The target is an Immunity 22 family protein from Bacillaceae: MKEKVSIWVGNFESKDEFLNYTNTEYTEDGDSISSNFEKDFNLIYYDRDLIEKEWVSQSKNNIKDLLKDFSYIDQLIQQFNYTNCEKKFNAAILIYNMEYNAKERKVKFKSNELEFVGVYQYRISIDDRW

Our starting binder is a nanobody: QVQLQESGGGLVQAGGSLRLSCAASGNPVIRLIMGWYRQAPGKEREFVAGIVLWVIKYADSVKGRFTISRDNAKNTVYLQMNSLKPEDTAVYYCAARRDNQVDWYWGQGTQVTVSS

The predicted pose of the binder on its target:
């Protein structure tokens, strides 16, 4: 079964700034409060339990190196059009089971930035899992 | 590179409930294929329940009674066990691996004992 994943890459001055930008908070009643990431990219309906994200201290100029520890990277890297970039990145966000189609592609604020890369496909093989 | 710590086992009467927890460290649980296995004395270890992303699988013997779930914020996987039977008595193990690995990491296990 082929599934879709939406990918962002960016630069954040620190891990704390990345987490503050991307973390969802909750009220005492359990209602979610949208993160600035969700607000900036107009993310309304997706499963927050399917976010995989990471900030690294050393920026990468190759998406494969940036995403090396992410799930399904071997399947995803074959679909990327750029393996070396003029620009370096130290942060990535993947949202599984989600096809991003809103207009905002890039945000910048202070020394931080985040850019939507695209929607990619992957396959979960269940037969050899358990 | 992944360490797993089970908790929540104990003694319970038949028909009762328990909730097992598996706290993971070394990797976010969203990146892991996670499973619960159990082993009764003198028997082989058997699959109970598994989760990867949104995909969930149960052994037939526990369907409708057990529920696996994941909390990414706490980096923990749970096994809610309801309508427990004496046959559910076993040591319950949490297991994890990456999608690109064949070997499993195992916790030390937690004892569940269901009395009649």
């Amino acid at each position: 079964m082929k599934e879709k994943v939406s990918i962002w890459v960016g630069n954040f001055e620190s891990k704390d700034e990345f987490l503050n930008y991307t973390n969802t908070e909750y009220t005492e009643d359990g209602d979610s409060i949208s993160s600035n990431f969700e607000k900036d990219f107009n993310l309304i309906y997706y499963d927050r339990d399917l976010i995989e994200k990471e900030w690294v201290s050393q920026s990468k100029n190759n998406i494969k190196d940036l995403l090396k520890d992410f799930s399904y990277i071997d399947q995803l890297i074959q679909q990327f059009n750029y393996t070396n970039c003029e620009k370096k990145f130290n942060a990535a966000i993947l949202i599984y089971n989600m096809e991003y189609n809103a207009k905002e592609r890039k945000v910048k604020f202070k020394s931080n930035e985040l850019e939507f890369v695209g929607v990619y496909q992957y396959r979960i093989s269940i037969d050899d899992r358990w | 590179q992944v360490q797993l710590q089970e908790s929540g086992g104990g003694l319970v009467q038949a028909g009762g409930s328990l909730r097992l927890s598996c706290a993971a460290s070394g990797n976010p649980v969203i990146r892991l294929i996670m499973g619960w296995y159990r082993q009764a004395p003198g028997k082989e270890r058997e699959f109970v329940a598994g989760i990867v992303l949104w995909v969930i699988k149960y052994a037939d013997s526990v369907k409708g009674r057990f529920t696996i779930s994941r909390d990414n914020a706490k980096n923990t996987v749970y096994l809610q066990m309801n309508s427990l039977k004496p046959e559910d008595t076993a040591v319950y193990y949490c297991a994890a691996r990456r999608d690109n690995q064949v070997d499993w990491y195992w916790g030390q296990g937690t004892q569940v004992t269901v009395s009649s």

Numbering runs sequentially along each chain. Every structure and binding effect here is inferred by computation, and none is measured.

Let's look at the site. Target L50, Y72, Y96, Y122 and I124 form a hydrophobic patch, where the binder's CDR2 loop places L53, with W54 alongside. Acidic target E52 and E54 meet R31 of CDR1, while CDR3 lies along the target loop from D69 to Y72. Several binder side chains gather around the target's terminal W130.

## Mutant 1

We assess R to E at position 31, G to L at position 50 and L to G at position 53, and the binder is predicted to fall far short of the starting design. No reliable pose emerges, so we reason from the old contacts. Glutamate probably repels target E52 and E54, which arginine attracts, and glycine leaves the hydrophobic patch uncovered.

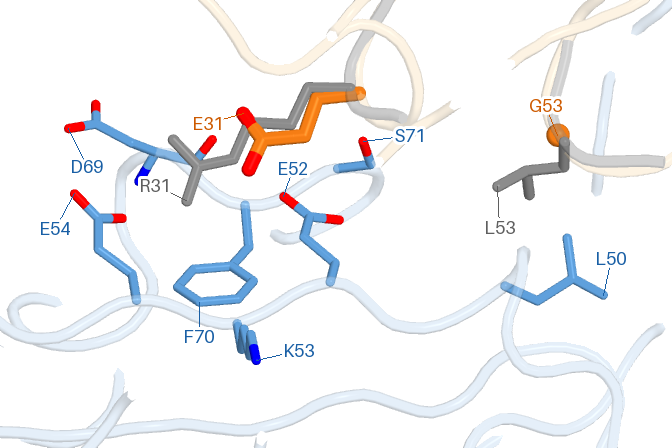
L to G at position 53 and R to E at position 31, overlaid on the earlier pose near target L50, E52 and E54, with old side chains gray, new ones orange and target residues blue. Only one of the repeated predictions is pictured each time, with dashes for its possible hydrogen bonds; the discussion ignores those that don't recur across predictions.

## Mutant 2

Compared with the starting design, the binder carrying R to Y at position 31 and G to F at position 35 shows a large loss of predicted affinity. Its placement is uncertain. Tyrosine cannot keep arginine's salt bridges, and phenylalanine may crowd target W130.

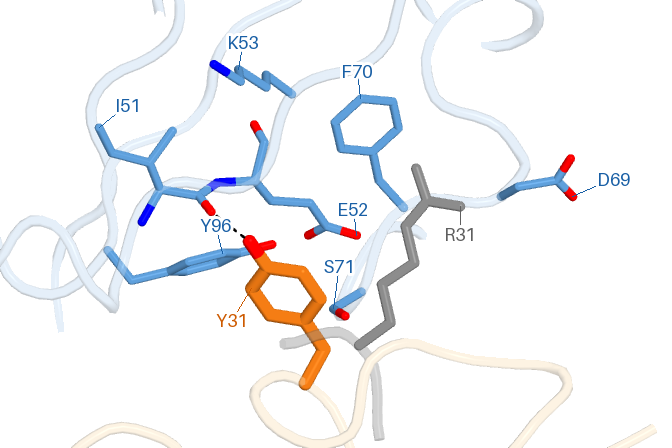
R to Y at position 31, near target E52 and D69.

## Mutant 3

Take R to K at position 31, M to V at position 34 and D to T at position 99: the computed consequence for complex formation is a gain. Lysine keeps the salt bridge to target E54, loses the one to E52 and hydrogen-bonds to the D69 backbone. Threonine packs against target S71 as well as Y72, and bonds to the Y72 backbone. That closer fit may outweigh losses such as position 34's backbone bond to target W130. We carry all three changes forward.

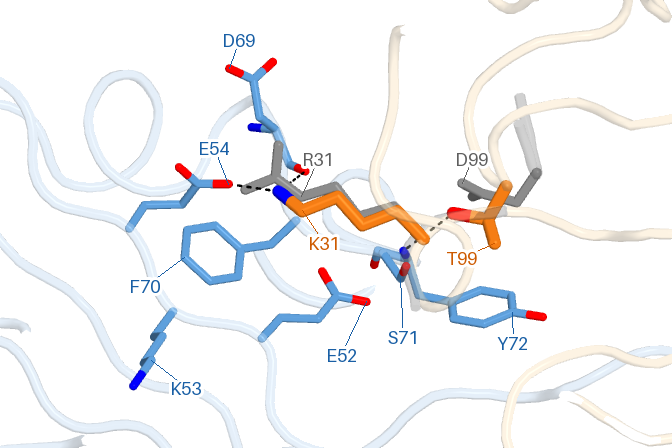
R to K at position 31 and D to T at position 99, near target E54, D69, S71 and Y72.

## Mutant 4

The form with G to T at position 50 and L to V at position 53 is predicted to grip far less tightly than the best design so far. We have no dependable pose. Valine is still hydrophobic, but may be too short to span the patch as leucine does; threonine may also crowd target W130.

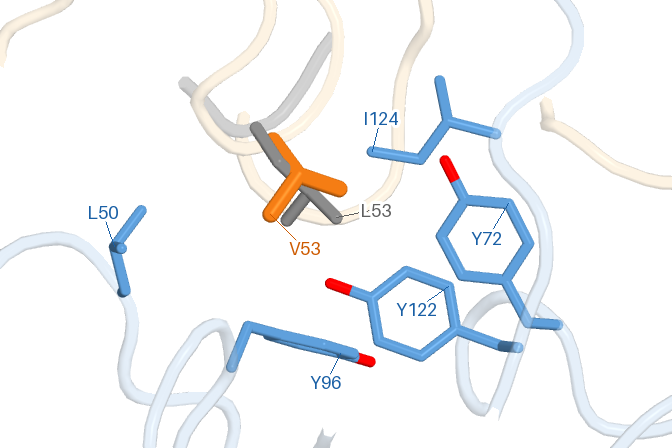
L to V at position 53, among target L50, Y72, Y96, Y122 and I124.

## Mutant 5

With I to F at position 51 and V to I at position 52, the binder is expected to greatly underperform the best design so far. Position 51 only grazes target W130 either way. Position 52 keeps W130 but loses target Y72, as does binder T99, suggesting that extra bulk disturbs the fit around that tyrosine.

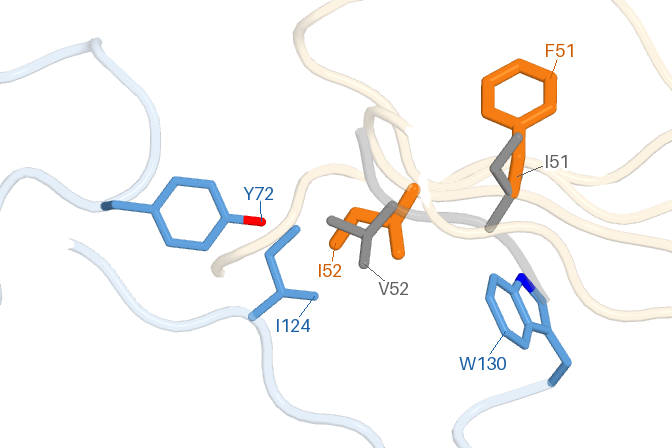
V to I at position 52 and I to F at position 51, near target Y72 and W130.

## Mutant 6

Against the best design so far, I to P at position 33 with T to S at position 99 brings a steep drop in predicted affinity. The complex cannot be modelled with confidence. Proline may distort CDR1 where isoleucine meets target W130, and serine lacks a methyl group that may help threonine fit against target S71 and Y72.

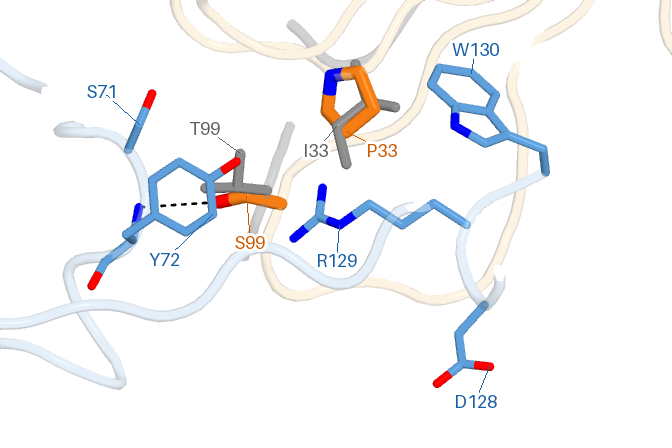
T to S at position 99 and I to P at position 33, near target S71, Y72 and W130.

## Mutant 7

For I to A at position 33 and N to F at position 100, the computed effect on binding is a large loss. Alanine likely gives up the packing against target W130, while phenylalanine replaces an asparagine that only brushes target K68, I73 and D74. Without a trustworthy pose, we cannot tell what the ring does.

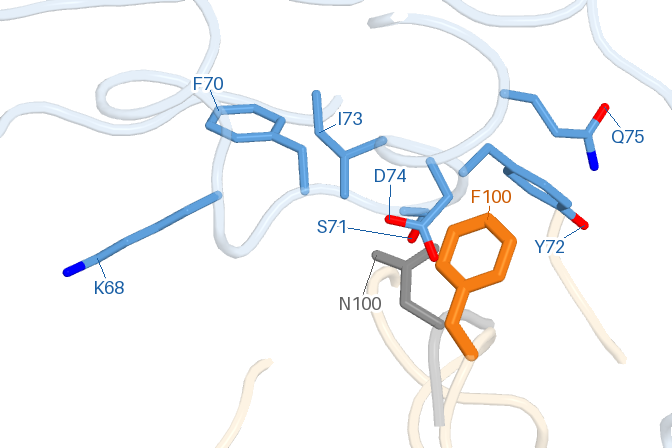
N to F at position 100, near target K68, I73 and D74.

## Mutant 8

The form with G to M at position 50, W to A at position 54 and R to K at position 98 is predicted to hold less tightly than the best design so far. Tryptophan covers target E3, L50, N97, Y122 and I124, a surface alanine hardly reaches. Lysine drops arginine's bond to the target D69 backbone. Methionine finds target I126, but apparently that does not compensate.

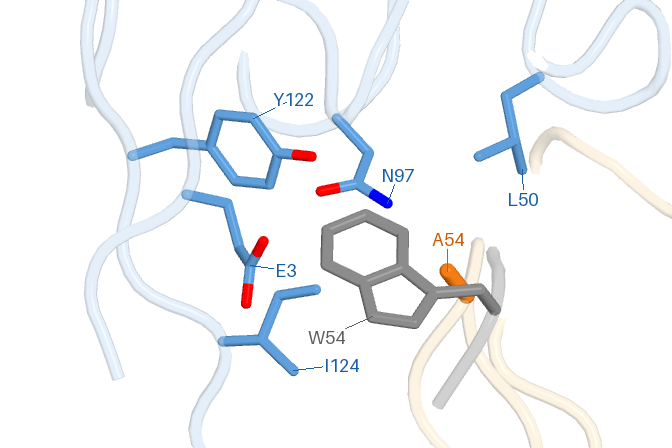
W to A at position 54, near target E3, L50, N97, Y122 and I124.

## Mutant 9

We assess I to F at position 33 and W to R at position 54, and predicted binding trails the best design so far. Arginine makes a salt bridge with target E3 but abandons L50, Y122 and I124, and position 33 loses target W130. The charge pair seems a poor exchange for that hydrophobic contact.

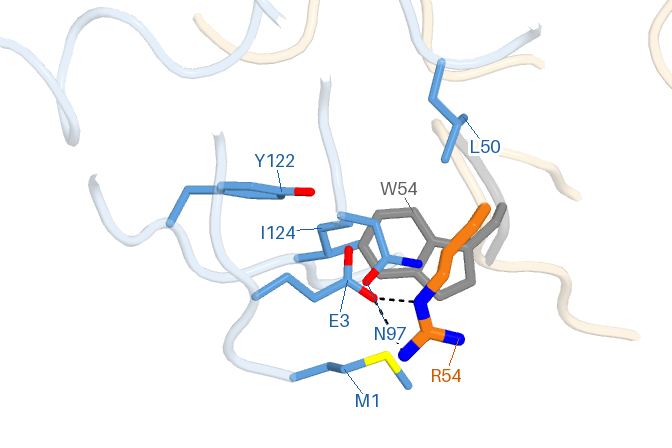
W to R at position 54, near target E3, L50 and N97.

## Mutant 10

Compared with the best design so far, the binder carrying W to L at position 54 and T to S at position 99 has much lower predicted affinity. Leucine retains only target L50 and N97. Serine, despite its hydroxyl, loses the bond to the target Y72 backbone, so threonine's methyl may help position that group.

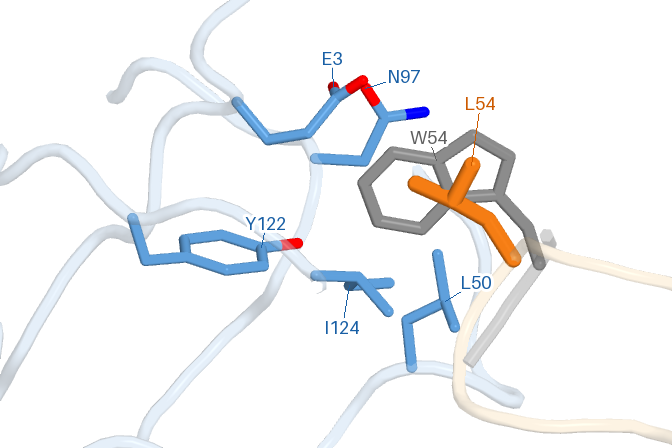
W to L at position 54, near target L50, N97 and Y122.

## Mutant 11

Now take I to H at position 33 and N to I at position 100: the modelled consequence is a large loss in binding. Histidine still lies against target W130, and isoleucine gains target Y72 and I73, although binder V52 loses Y72. These contacts do not explain so large a drop.

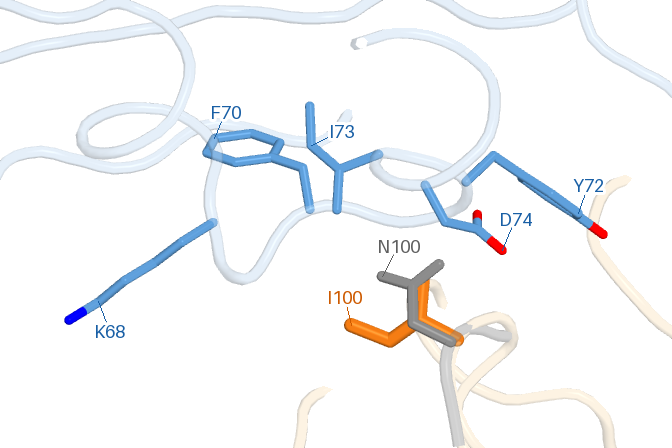
N to I at position 100, near target Y72 and I73.

## Mutant 12

The form with G to N at position 35 and V to E at position 52 is predicted to grip more tightly than the best design so far. Where valine simply rests against target Y72 and W130, glutamate hydrogen-bonds to Y72, S125 and the backbone of S125 and I126, and packs along I124 to I126. Those donors probably explain how a carboxylate suits a site with so many acidic residues. Asparagine picks up target W130 as binder I33, Y37 and W104 let go of it. We keep both changes, without knowing each one's share.

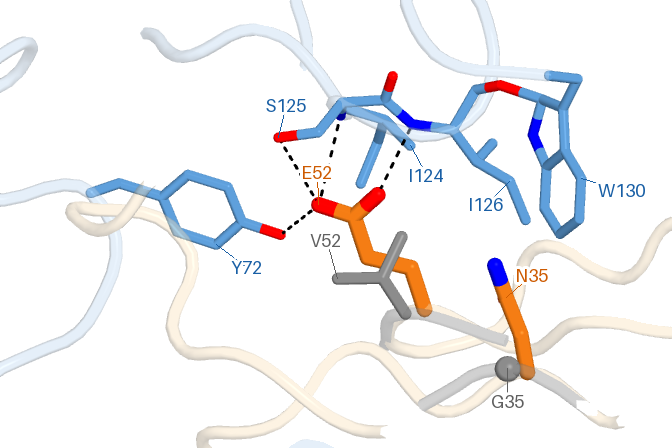
V to E at position 52 and G to N at position 35, near target Y72, S125, I126 and W130.

## Mutant 13

With E to G at position 52, L to I at position 53 and T to S at position 99, the binder is predicted to perform far below the best design so far. No convincing pose appears. Glycine cannot make glutamate's side-chain hydrogen bonds, isoleucine's branching may fit the patch poorly, and serine may loosen the hold on target Y72.

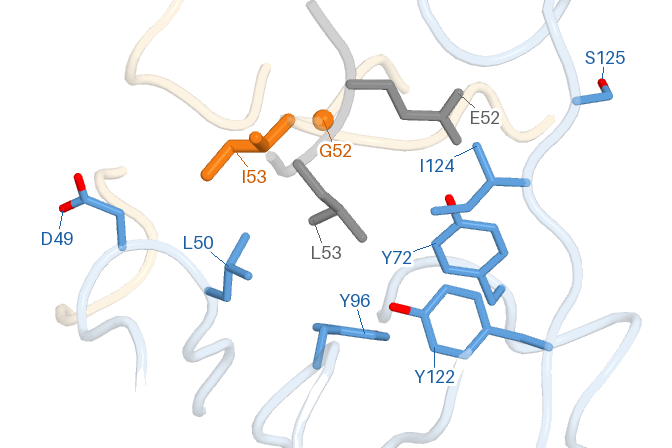
L to I at position 53 and E to G at position 52, near target L50, Y72 and S125.

## Mutant 14

Relative to the best design so far, I to D at position 51 with L to S at position 53 sharply lowers predicted affinity. The geometry is unresolved, but small, polar serine is an unlikely match for the hydrophobic patch. Binder I51 only skims target I126, so a charge there may instead unsettle the nanobody itself.

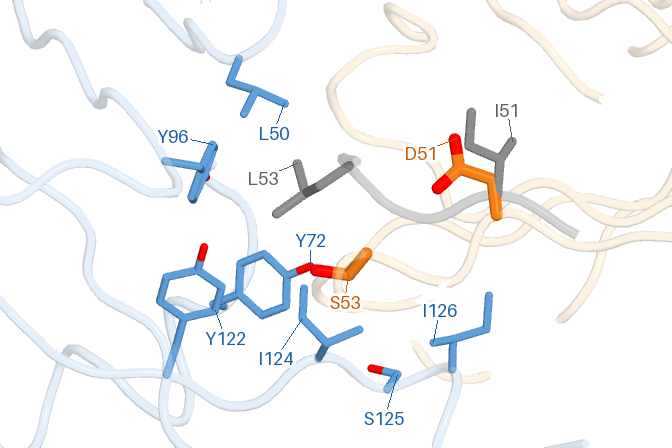
L to S at position 53 and I to D at position 51, overlaid on the earlier pose near target Y96, Y122 and I126.

## Mutant 15

For W to F at position 54 and K to G at position 57, the computed effect on complex formation is a large loss. Phenylalanine keeps target E3, L50 and N97 but misses I124, and glycine gives up lysine's packing against target W130. Either loss of surface could matter.

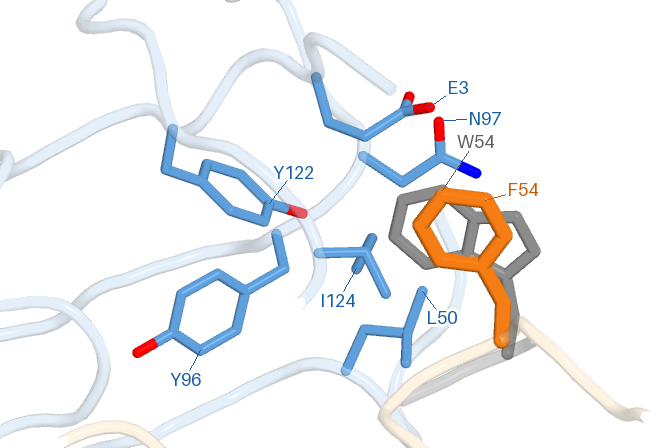
W to F at position 54, near target E3, L50, N97 and I124.

## Mutant 16

The form with I to T at position 51 and T to V at position 99 is expected to hold less tightly than the best design so far. Valine has threonine's shape and still meets target S71 and Y72, but the bond to the Y72 backbone disappears. This suggests the hydroxyl matters, though position 51, with little target contact, could act indirectly.

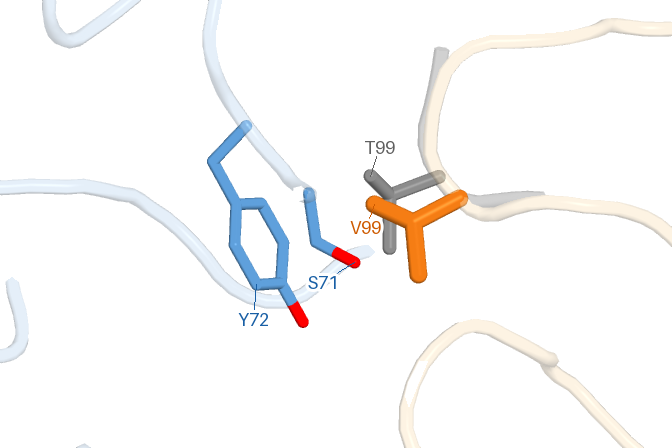
T to V at position 99, beside target S71 and Y72.

## Mutant 17

We assess I to M at position 33 and T to F at position 99, and predicted binding falls far behind the best design so far. No pose is secure. Phenylalanine has no hydroxyl and may be too large beside target S71 and Y72. Methionine's part is unclear, since binder I33 by now only grazes target S125.

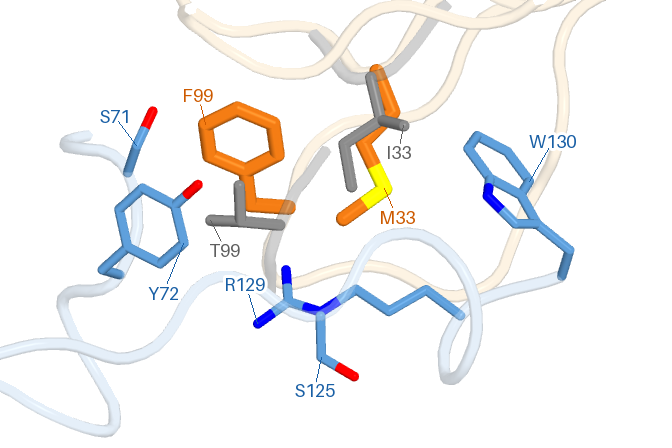
T to F at position 99 and I to M at position 33, near target S71, Y72 and S125.

## Mutant 18

Compared with the best design so far, the binder carrying I to T at position 56 and N to W at position 100 gains predicted affinity. Asparagine's bonds to the backbone of target F70 and I73 give way to a broad ring lying across D69, F70, S71, I73 and D74. Binder I33 also regains target W130, while binder I30 and E52 shed some packing. The ring is a plausible contributor, but position 56, though making no lasting target contact, may help indirectly. We keep both changes.

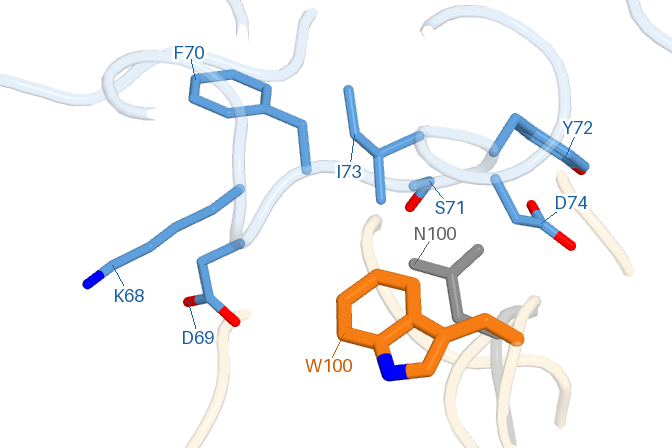
N to W at position 100, along target D69, F70, S71, I73 and D74.

## The design and its target

Mutant 18 is the best design overall, with far stronger predicted binding than the start: QVQLQESGGGLVQAGGSLRLSCAASGNPVIKLIVNWYRQAPGKEREFVAGIELWVTKYADSVKGRFTISRDNAKNTVYLQMNSLKPEDTAVYYCAARRTWQVDWYWGQGTQVTVSS

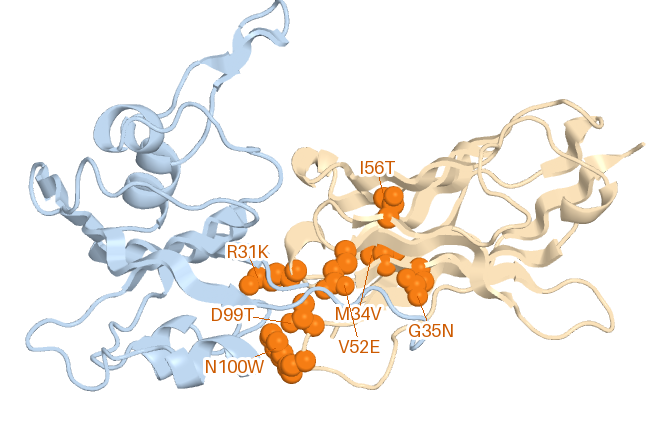
The whole final complex, with the target pale blue, the binder pale orange and side chains that differ from the start as orange spheres.

So what does this target want? The changes always come in groups, so our reading of any single position is an inference. In CDR2, the predictions favor leucine at binder position 53 on the hydrophobic patch, tryptophan at 54 spanning target E3, L50, N97 and I124, and glutamate at 52 accepting hydrogen bonds from target Y72 and S125.

In CDR1, they favor a positive charge at 31 facing target E52 and E54, with isoleucine at 33 and asparagine at 35 joining framework F47 around target W130. In CDR3, they favor arginine at 98 beside target D69, threonine at 99 for both shape and hydroxyl, and tryptophan at 100 along the target loop. Phenylalanine and isoleucine at 100 appear only in losing mutants, but each comes with a change at 33, so neither is ruled out.

The predictions disfavor mutants that shrink or reshape binder L53 or W54, remove the positive charge at 31, replace T99 or I33, or alter G50 or I51. Even substitutions that look conservative deserve caution here.